# A nanobody interface with the UPF0235 protein C8N29_101217

The starting design is a 125-residue nanobody that sets its three CDR loops and part of its framework against the UPF0235 protein C8N29_101217 from Pseudomonadota. All structures and binding outcomes here are predictions, with no experiment behind them.

Target sequence: MATEAIQQHGSDLVLNLHVQPNAARSEFVGLHGQALKVRLHAPPVDGKANDELCRFLAHIFAVNKKSVQLLSGETTRTKRVRVQNVVCLPPSIIKILQGVVS

Starting nanobody: QVQLQESGGGLVQPGSSLRLSCAASGFTFSKFYMHWVRQAPGKGPEWVSIINEKGDEANYATSVKGRFSISRDNPSKTLYLQMNSLRPEDSAVYYCARLATEEEYDEDEPQMYYRGQGTQVTVSS

Here is the predicted structure of the unmutated complex.
């Protein structure tokens, strides 16, 4: 699977994300341009939002938190993140991308 | 308890086909997305394919798209991977996998997924 939102590099994935903090729960909700749109259950303070993003991604991809690395966008809503050692893809991401990859 | 058992691997020549099977038990198979993942010696896991609960929508890694086909038979609780036009770079141990649910999730166990023992696929050059 390869789109601008998600790229596979061996056992790693690189995600392009658009982040919306201050949500009732953390979840993928759709596309924003060429990025996956993700809501975060965290205040709109970059440190806390970034911590919640990494926790959420580690949880949903079933990897440890150190396997999740913010590559760019530390202080912006547009972020690139690497997730290492991915075994399973989250169904929520696949549902969003099915129209692009089918 | 969740059990997954892969079978159908073997030693084949490039261009050959193989069909892998995964027998599932210990959970309601039809309620879960299922995955195939592979791992070559000395490398990390590589996601291969995913199929939805009904088996009517699937996605593939770019490296296998057009050659591999995932399917499932919910009554027999069996997941399949049809592998056509096999290449030496497809050589790996293949696993079927399922993510843990929120109720199964343990933050002290960060890699919460289930897989079987794997089945070896070797494509000789």
């Amino acid at each position: 699977m390869a789109t601008e939102a998600i790229q596979q590099h061996g056992s790693d994935l690189v995600l392009n994300l658009h982040v919306q903090p201050n949500a009732a729960r953390s979840e993928f909700v759709g596309l924003h341009g060429q990025a996956l749109k993700v809501r975060l259950h965290a205040p709109p303070v970059d440190g806390k939002a970034n911590d919640e993003l990494c926790r959420f991604l580690a949880h949903i991809f079933a990897v440890n938190k150190k396997s999740v690395q913010l590559l760019s966008g530390e202080t912006t809503r547009t972020k690139r993140v690497r997730v290492q050692n991915v075994v399973c893809l989250p169904p929520s991401i696949i549902k969003i991308l099915q129209g692009v990859v089918s | 308890q969740v059990q997954l058992q892969e079978s159908g691997g073997g030693l084949v020549q490039p261009g050959s086909s193989l069909r892998l099977s995964c027998a599932a038990s210990g959970f309601t198979f039809s309620k879960f997305y299922m995955h195939w993942v592979r791992q070559a010696p000395g490398k990390g896991p590589e996601w291969v394919s995913i199929i939805n609960e009904k088996g009517d929508e699937a996605n593939y890694a770019t490296s296998v798209k057009g050659r591999f086909s995932i399917s499932r038979d919910n009554p027999s609780k069996t997941l399949y991977l049809q592998m056509n036009s096999l290449r030496p770079e497809d050589s790996a141990v293949y696993y079927c996998a399922r993510l843990a649910t929120e109720e199964e999730y343990d933050e002290d166990e960060p890699q919460m997924y289930y897989r079987g023992q794997g089945t070896q696929v070797t494509v000789s050059s």

Numbering is sequential along each chain and follows no antibody scheme. Residues belong to the nanobody unless marked as the target's.

His35, Val37, Pro45, Trp47, Leu99 and Tyr113 gather around the target's Val87–Leu89 loop, while Tyr33, Ile50 and Glu57 meet the helix that follows it. Trp47, Asn59, Tyr60 and Thr62 reach the target's amino terminus, and CDR3 lies along target His59–Asn64. Each mutant is made from, and compared with, the parent sequence, meaning the best design so far.

## Around target Cys88, Pro91 and His59

The predicted outcome of Tyr33→Asp with Met112→Lys is a large loss of binding. Tyr33 in CDR1 rests against target Pro91 and Lys95, while Met112 in CDR3 only grazes target Ala62. The mutant cannot be placed reliably on the target. Aspartate might pair with a lysine, but it probably cannot replace an aromatic ring lying over proline.

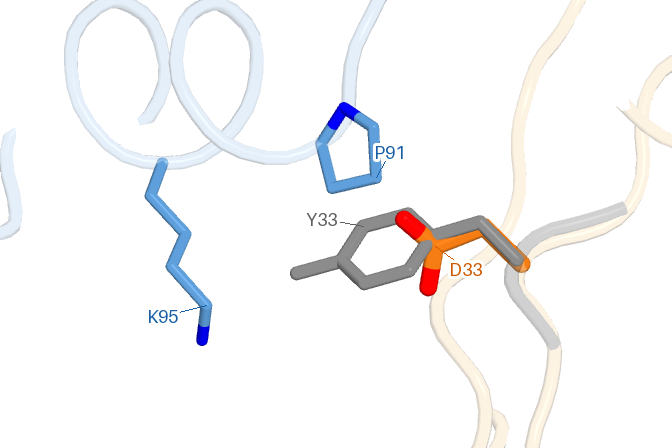
Tyr33→Asp beside target Pro91 and Lys95, with the old side chain gray, the new one orange and target residues blue. The close-ups each come from a single predicted structure, whose polar contacts are dashed; some don't hold up in repeat predictions, and the text doesn't count them.

Asn59→Arg and Leu99→Arg, applied together, yield a much looser binder in the model. Asn59 in CDR2 touches target Met1, and Leu99 in CDR3 covers target Cys88. No dependable complex emerges with the arginines, perhaps because long, charged side chains suit these nonpolar partners poorly.

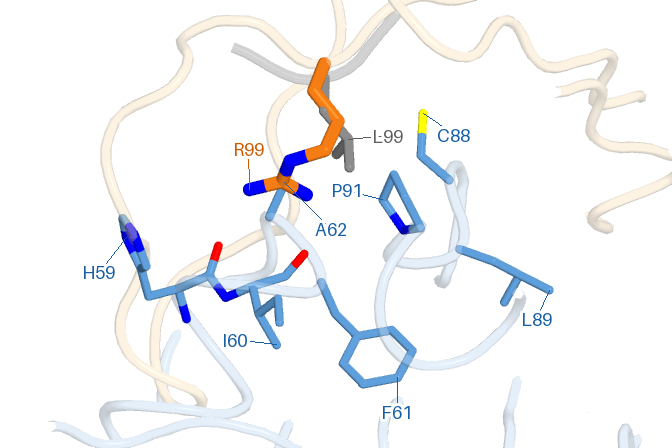
Leu99→Arg, laid onto the parent's pose, near target His59–Ala62, Cys88, Leu89 and Pro91.

For predicted binding, Leu99→Val with Tyr105→Asn is very harmful. In the parent, these CDR3 residues meet target Cys88 and His59 respectively; the mutant's placement is uncertain. Both replacements are smaller, so either may fall short of its partner.

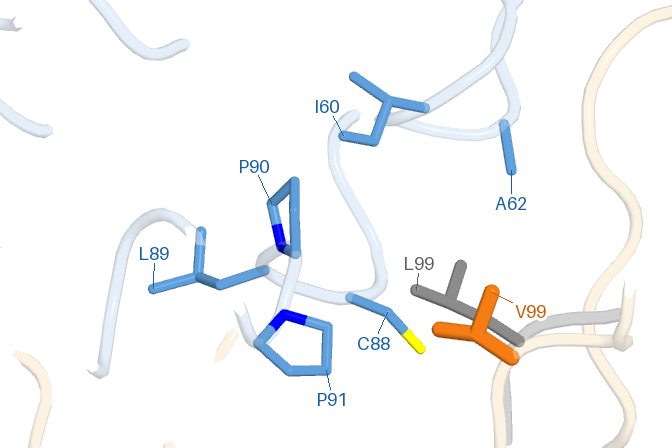
Leu99→Val near target Ile60, Ala62 and Cys88–Pro91.

In silico, Ala97→Met with Tyr105→His should lower affinity sharply. Ala97, at the base of CDR3, brushes target Val87 and Cys88, where methionine may lack room. Histidine also offers target His59 a smaller ring than tyrosine does. Without a trustworthy pose, both explanations remain inferences.

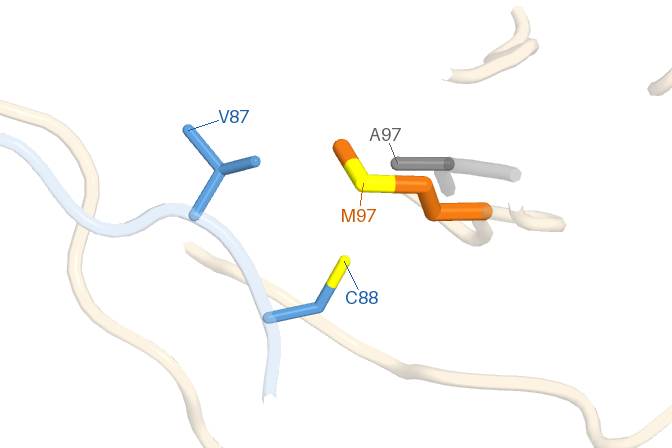
Ala97→Met beside target Val87 and Cys88.

## CDR2 and the target helix around Ile94

Modeled here are Glu57→Leu, Ala58→Thr, Ala100→Pro and Met112→Tyr, which appear to enhance binding greatly. In CDR2, Glu57 meets only target Gln98, whereas leucine also reaches target Ile94, plausibly burying nonpolar helix surface. Positions 58 and 100, previously without lasting contacts, now engage: Thr58 through a backbone hydrogen bond to target Gln98, and Pro100 against target Ala62. Tyr112 skims that alanine much as methionine does. The gain cannot be assigned to one mutation, and all four enter the parent sequence.

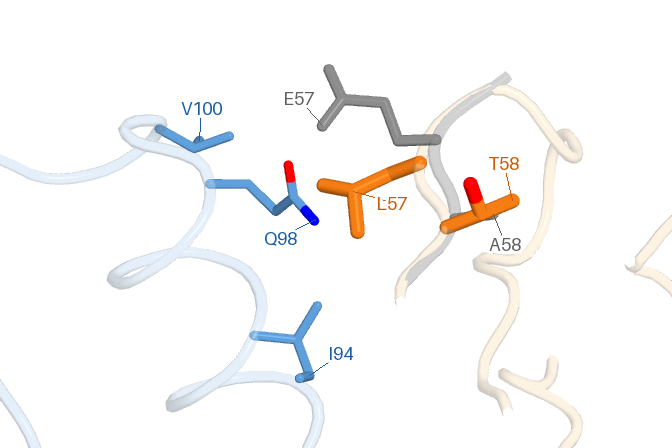
Glu57→Leu and Ala58→Thr beside target Ile94, Gln98 and Val100.

The computed result of Leu57→Asn with Gln111→Arg is a steep drop in binding. Leu57 lies against target Ile94 and Gln98, while Gln111 in CDR3 has only glancing contact with target Ala62 and Asn85. The mutant has no clear binding mode. Polar asparagine is probably a poor partner for isoleucine, though the added charge may also matter.

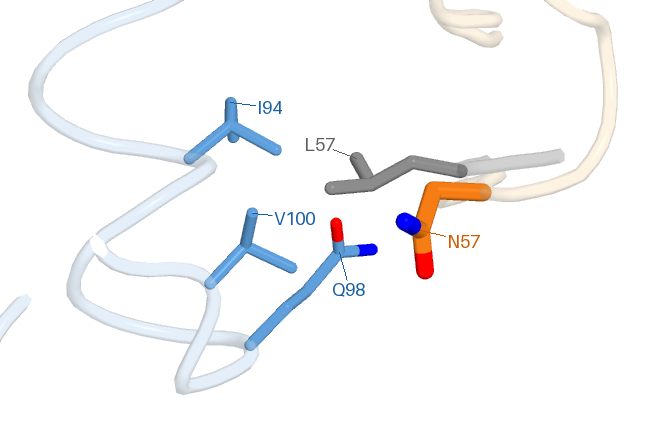
Leu57→Asn beside target Ile94, Gln98 and Val100.

Applying Ile50→Asp, Asn59→Arg, Ala97→Asp and Tyr113→Asn yields a far weaker predicted binder. In the parent, Ile50 nestles against target Leu89 and Ile94, and Tyr113 against target Val87; Asn59 and Ala97 make only light contact. The model cannot settle on a complex, plausibly because burying carboxylates beside hydrophobic residues is costly.

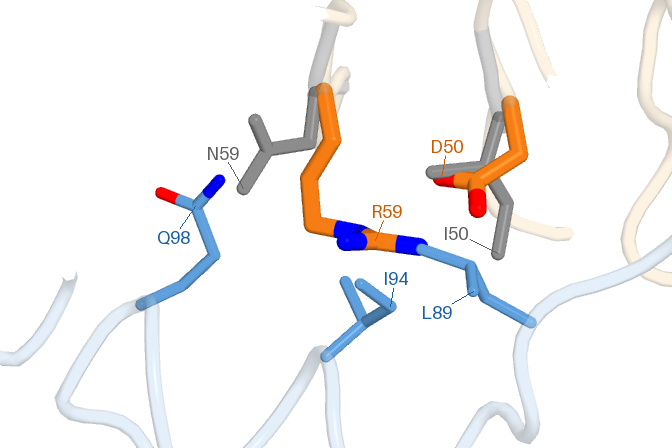
Asn59→Arg and Ile50→Asp, laid onto the parent's pose, near target Leu89, Ile94 and Gln98.

For modeled binding, the combination of Ile50→His, Asn59→Ile, Glu107→Gln and Pro110→Ala is severely damaging. Of these positions, only Ile50 is firmly engaged: Asn59 grazes target Ile94 and Gln98, Glu107 grazes target Arg55, and Pro110 has no lasting partner. A polar ring at position 50 is therefore a reasonable suspect, but the mutant's contacts are unresolved.

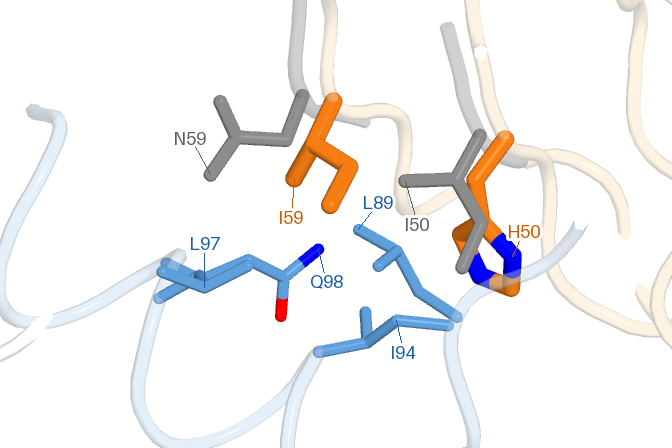
Asn59→Ile and Ile50→His near target Leu89, Ile94, Leu97 and Gln98.

## The target's Val87–Leu89 loop

By computation, Leu99→Phe with Pro110→Leu should reduce affinity greatly. Phenylalanine remains hydrophobic but may be too bulky for leucine's place on target Cys88. Pro110 makes no regular contact, although removing it could loosen CDR3. No reliable structure is available to distinguish these effects.

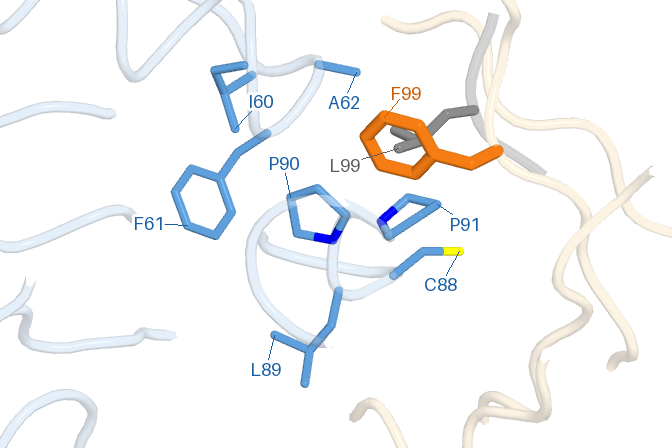
Leu99→Phe near target Ile60–Ala62 and Cys88–Pro91.

The mutant modeled next carries Leu57→Ile and Tyr113→Phe, and they appear to impair binding. Ile57 keeps target Gln98 but loses target Ile94, suggesting that side-chain branching matters as well as hydrophobicity. Phe113 still lies on target Val87, though a cost from its missing hydroxyl cannot be excluded.

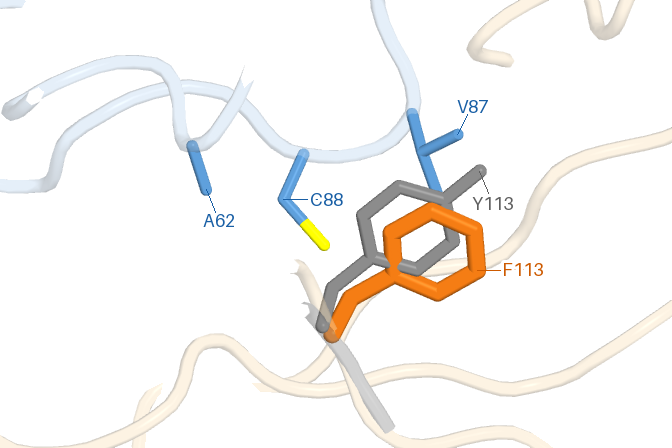
Tyr113→Phe beside target Ala62, Val87 and Cys88.

The expected outcome of His35→Asp, Ile50→Pro, Tyr105→Leu and Tyr113→Asp is a major loss of binding. His35 in CDR1 normally touches target Cys88 and Leu89 and hydrogen-bonds to the latter's backbone. The other mutations replace side chains that cover target Ile94, His59 and Val87. The mutant finds no convincing position, probably because so much packing is disturbed at once.

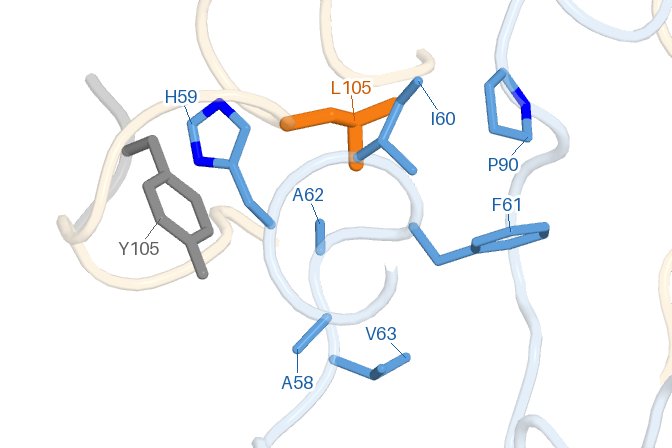
Tyr105→Leu, laid onto the parent's pose, near target Ala58–Val63 and Pro90.

Leu57→Glu and Leu99→Met, introduced into the parent sequence, give a much looser predicted binder. The restored glutamate loses target Ile94 and only brushes target Gln98 and Val100. Met99 keeps target Cys88 and adds target Phe61, so the contacts point toward position 57, without proving methionine harmless.

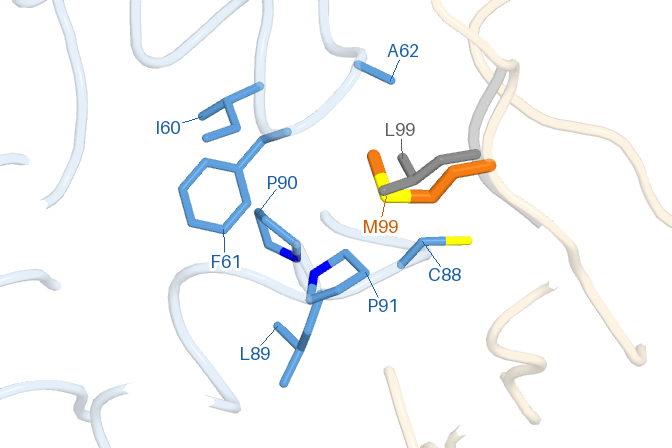
Leu99→Met near target Ile60–Ala62 and Cys88–Pro91.

## The CDR2 rim and CDR3 near target His59

For computed binding, Glu102→Tyr with Glu107→Asp is strongly unfavorable. Glu102 hydrogen-bonds to target His59, whereas Glu107 scarcely reaches target Arg55. The mutant's orientation is undetermined. Losing a carboxylate suited to histidine is a plausible cause, though shortening residue 107 may contribute.

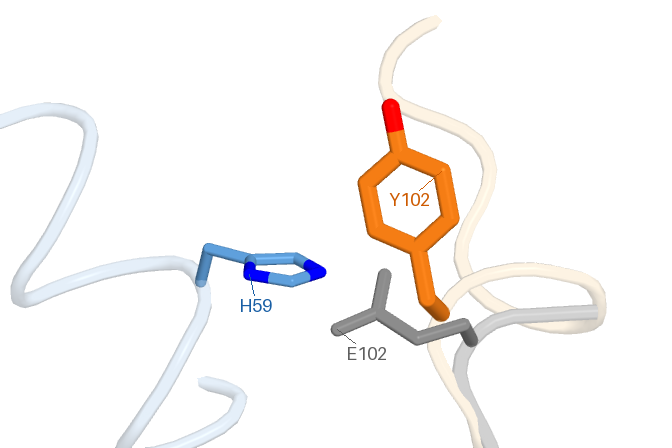
Glu102→Tyr beside target His59.

In silico, Thr58→His with Glu102→Thr should weaken affinity substantially. The hydrogen bonds to target Gln98 and His59 both disappear, and neither new residue keeps a partner. Threonine is probably too short to stand in for glutamate, while His58 may shift the CDR2 backbone.

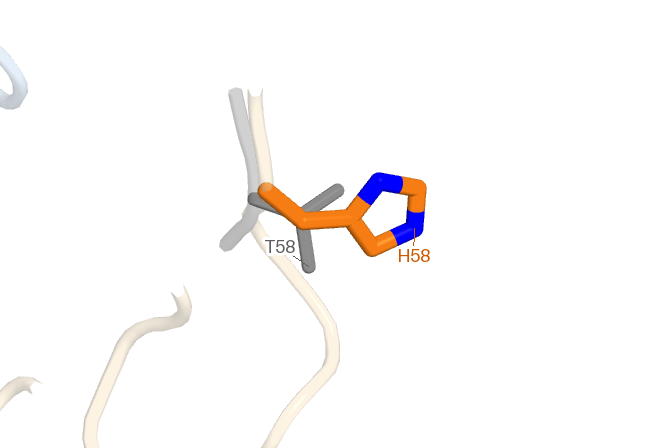
Thr58→His, with no target residue close enough to be drawn.

Modeled in this case are Thr58→Ala and Tyr105→Phe, which appear to impair binding severely. Ala58 retains the backbone hydrogen bond to target Gln98, and Phe105 stays against target His59, but Leu57 slips off target Ile94. Thr58 may help position its neighbor, or the tyrosine hydroxyl may matter; the contacts only partly explain so large an effect.

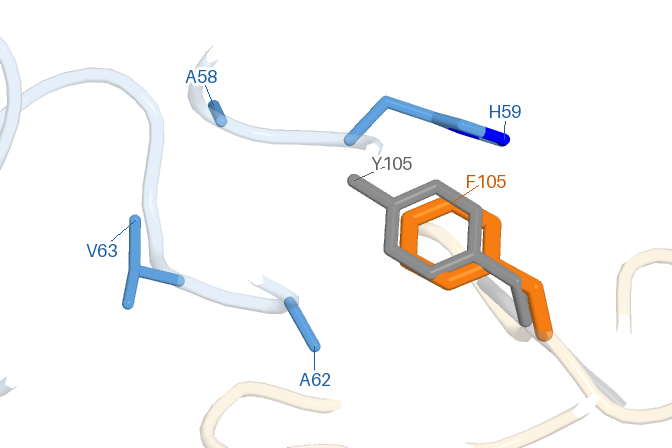
Tyr105→Phe beside target Ala58, His59, Ala62 and Val63.

The predicted outcome of Asp56→Asn with Glu109→Pro is a gain in binding. Neither position, in CDR2 and CDR3 respectively, engages the target consistently before or after. Elsewhere, Tyr105 gains a hydrogen bond to the backbone of target Val63, and Glu102 trades its hydrogen bond with target His59 for packing. The benefit is presumably indirect, perhaps from a stiffer loop or less negative charge. Both mutations are kept.

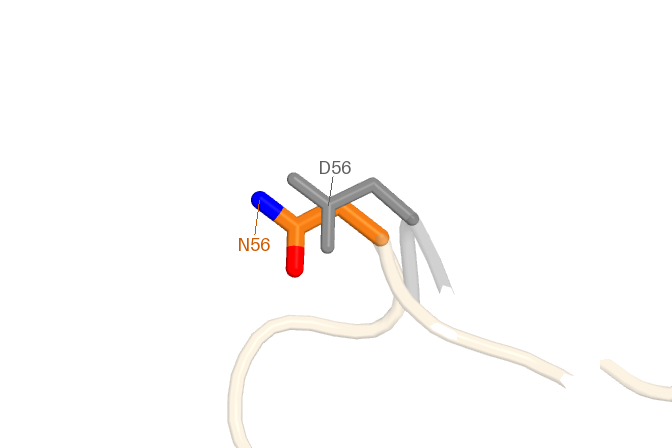
Asp56→Asn, with no target residue near enough to show.

## The interface as a whole

The best design carries Asp56→Asn, Glu57→Leu, Ala58→Thr, Ala100→Pro, Glu109→Pro and Met112→Tyr. Its modeled interface is well defined, and it is predicted to bind far better than the starting design.

Final nanobody: QVQLQESGGGLVQPGSSLRLSCAASGFTFSKFYMHWVRQAPGKGPEWVSIINEKGNLTNYATSVKGRFSISRDNPSKTLYLQMNSLRPEDSAVYYCARLPTEEEYDEDPPQYYYRGQGTQVTVSS

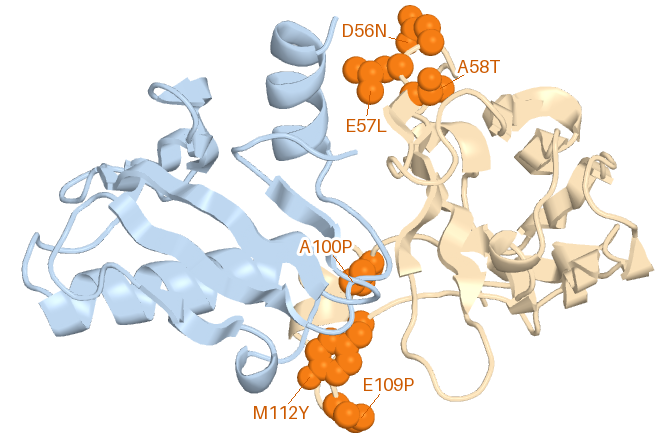
The final complex, with the target pale blue, the nanobody pale orange and side chains that differ from the start as orange spheres.

The predictions favor close, largely nonpolar coverage of the target's Val87–Leu89 loop by Val37, Pro45, Trp47, Ile50, Leu99 and Tyr113, with His35 bonding to the target backbone. Along the adjoining helix, they favor aromatic Tyr33 on target Pro91 and leucine at 57 on target Ile94, with Thr58 alongside. Tyr60 and Thr62 hydrogen-bond to the target's amino-terminal backbone.

In CDR3, the preferred arrangement places Glu102 and Tyr105 against target His59, with prolines at 100 and 109. Tyrosines combine packing with hydrogen bonds: Tyr105 to target Val63, Tyr112 to target Asn64 and Tyr113 to target Phe61.

Because every mutant combines mutations, single-position preferences remain inferences. Within that limit, the predictions argue against putting charged or polar groups on the hydrophobic patch, exchanging the interface tyrosines or Glu102, and assuming that another hydrophobic residue can replace Leu57 or Leu99.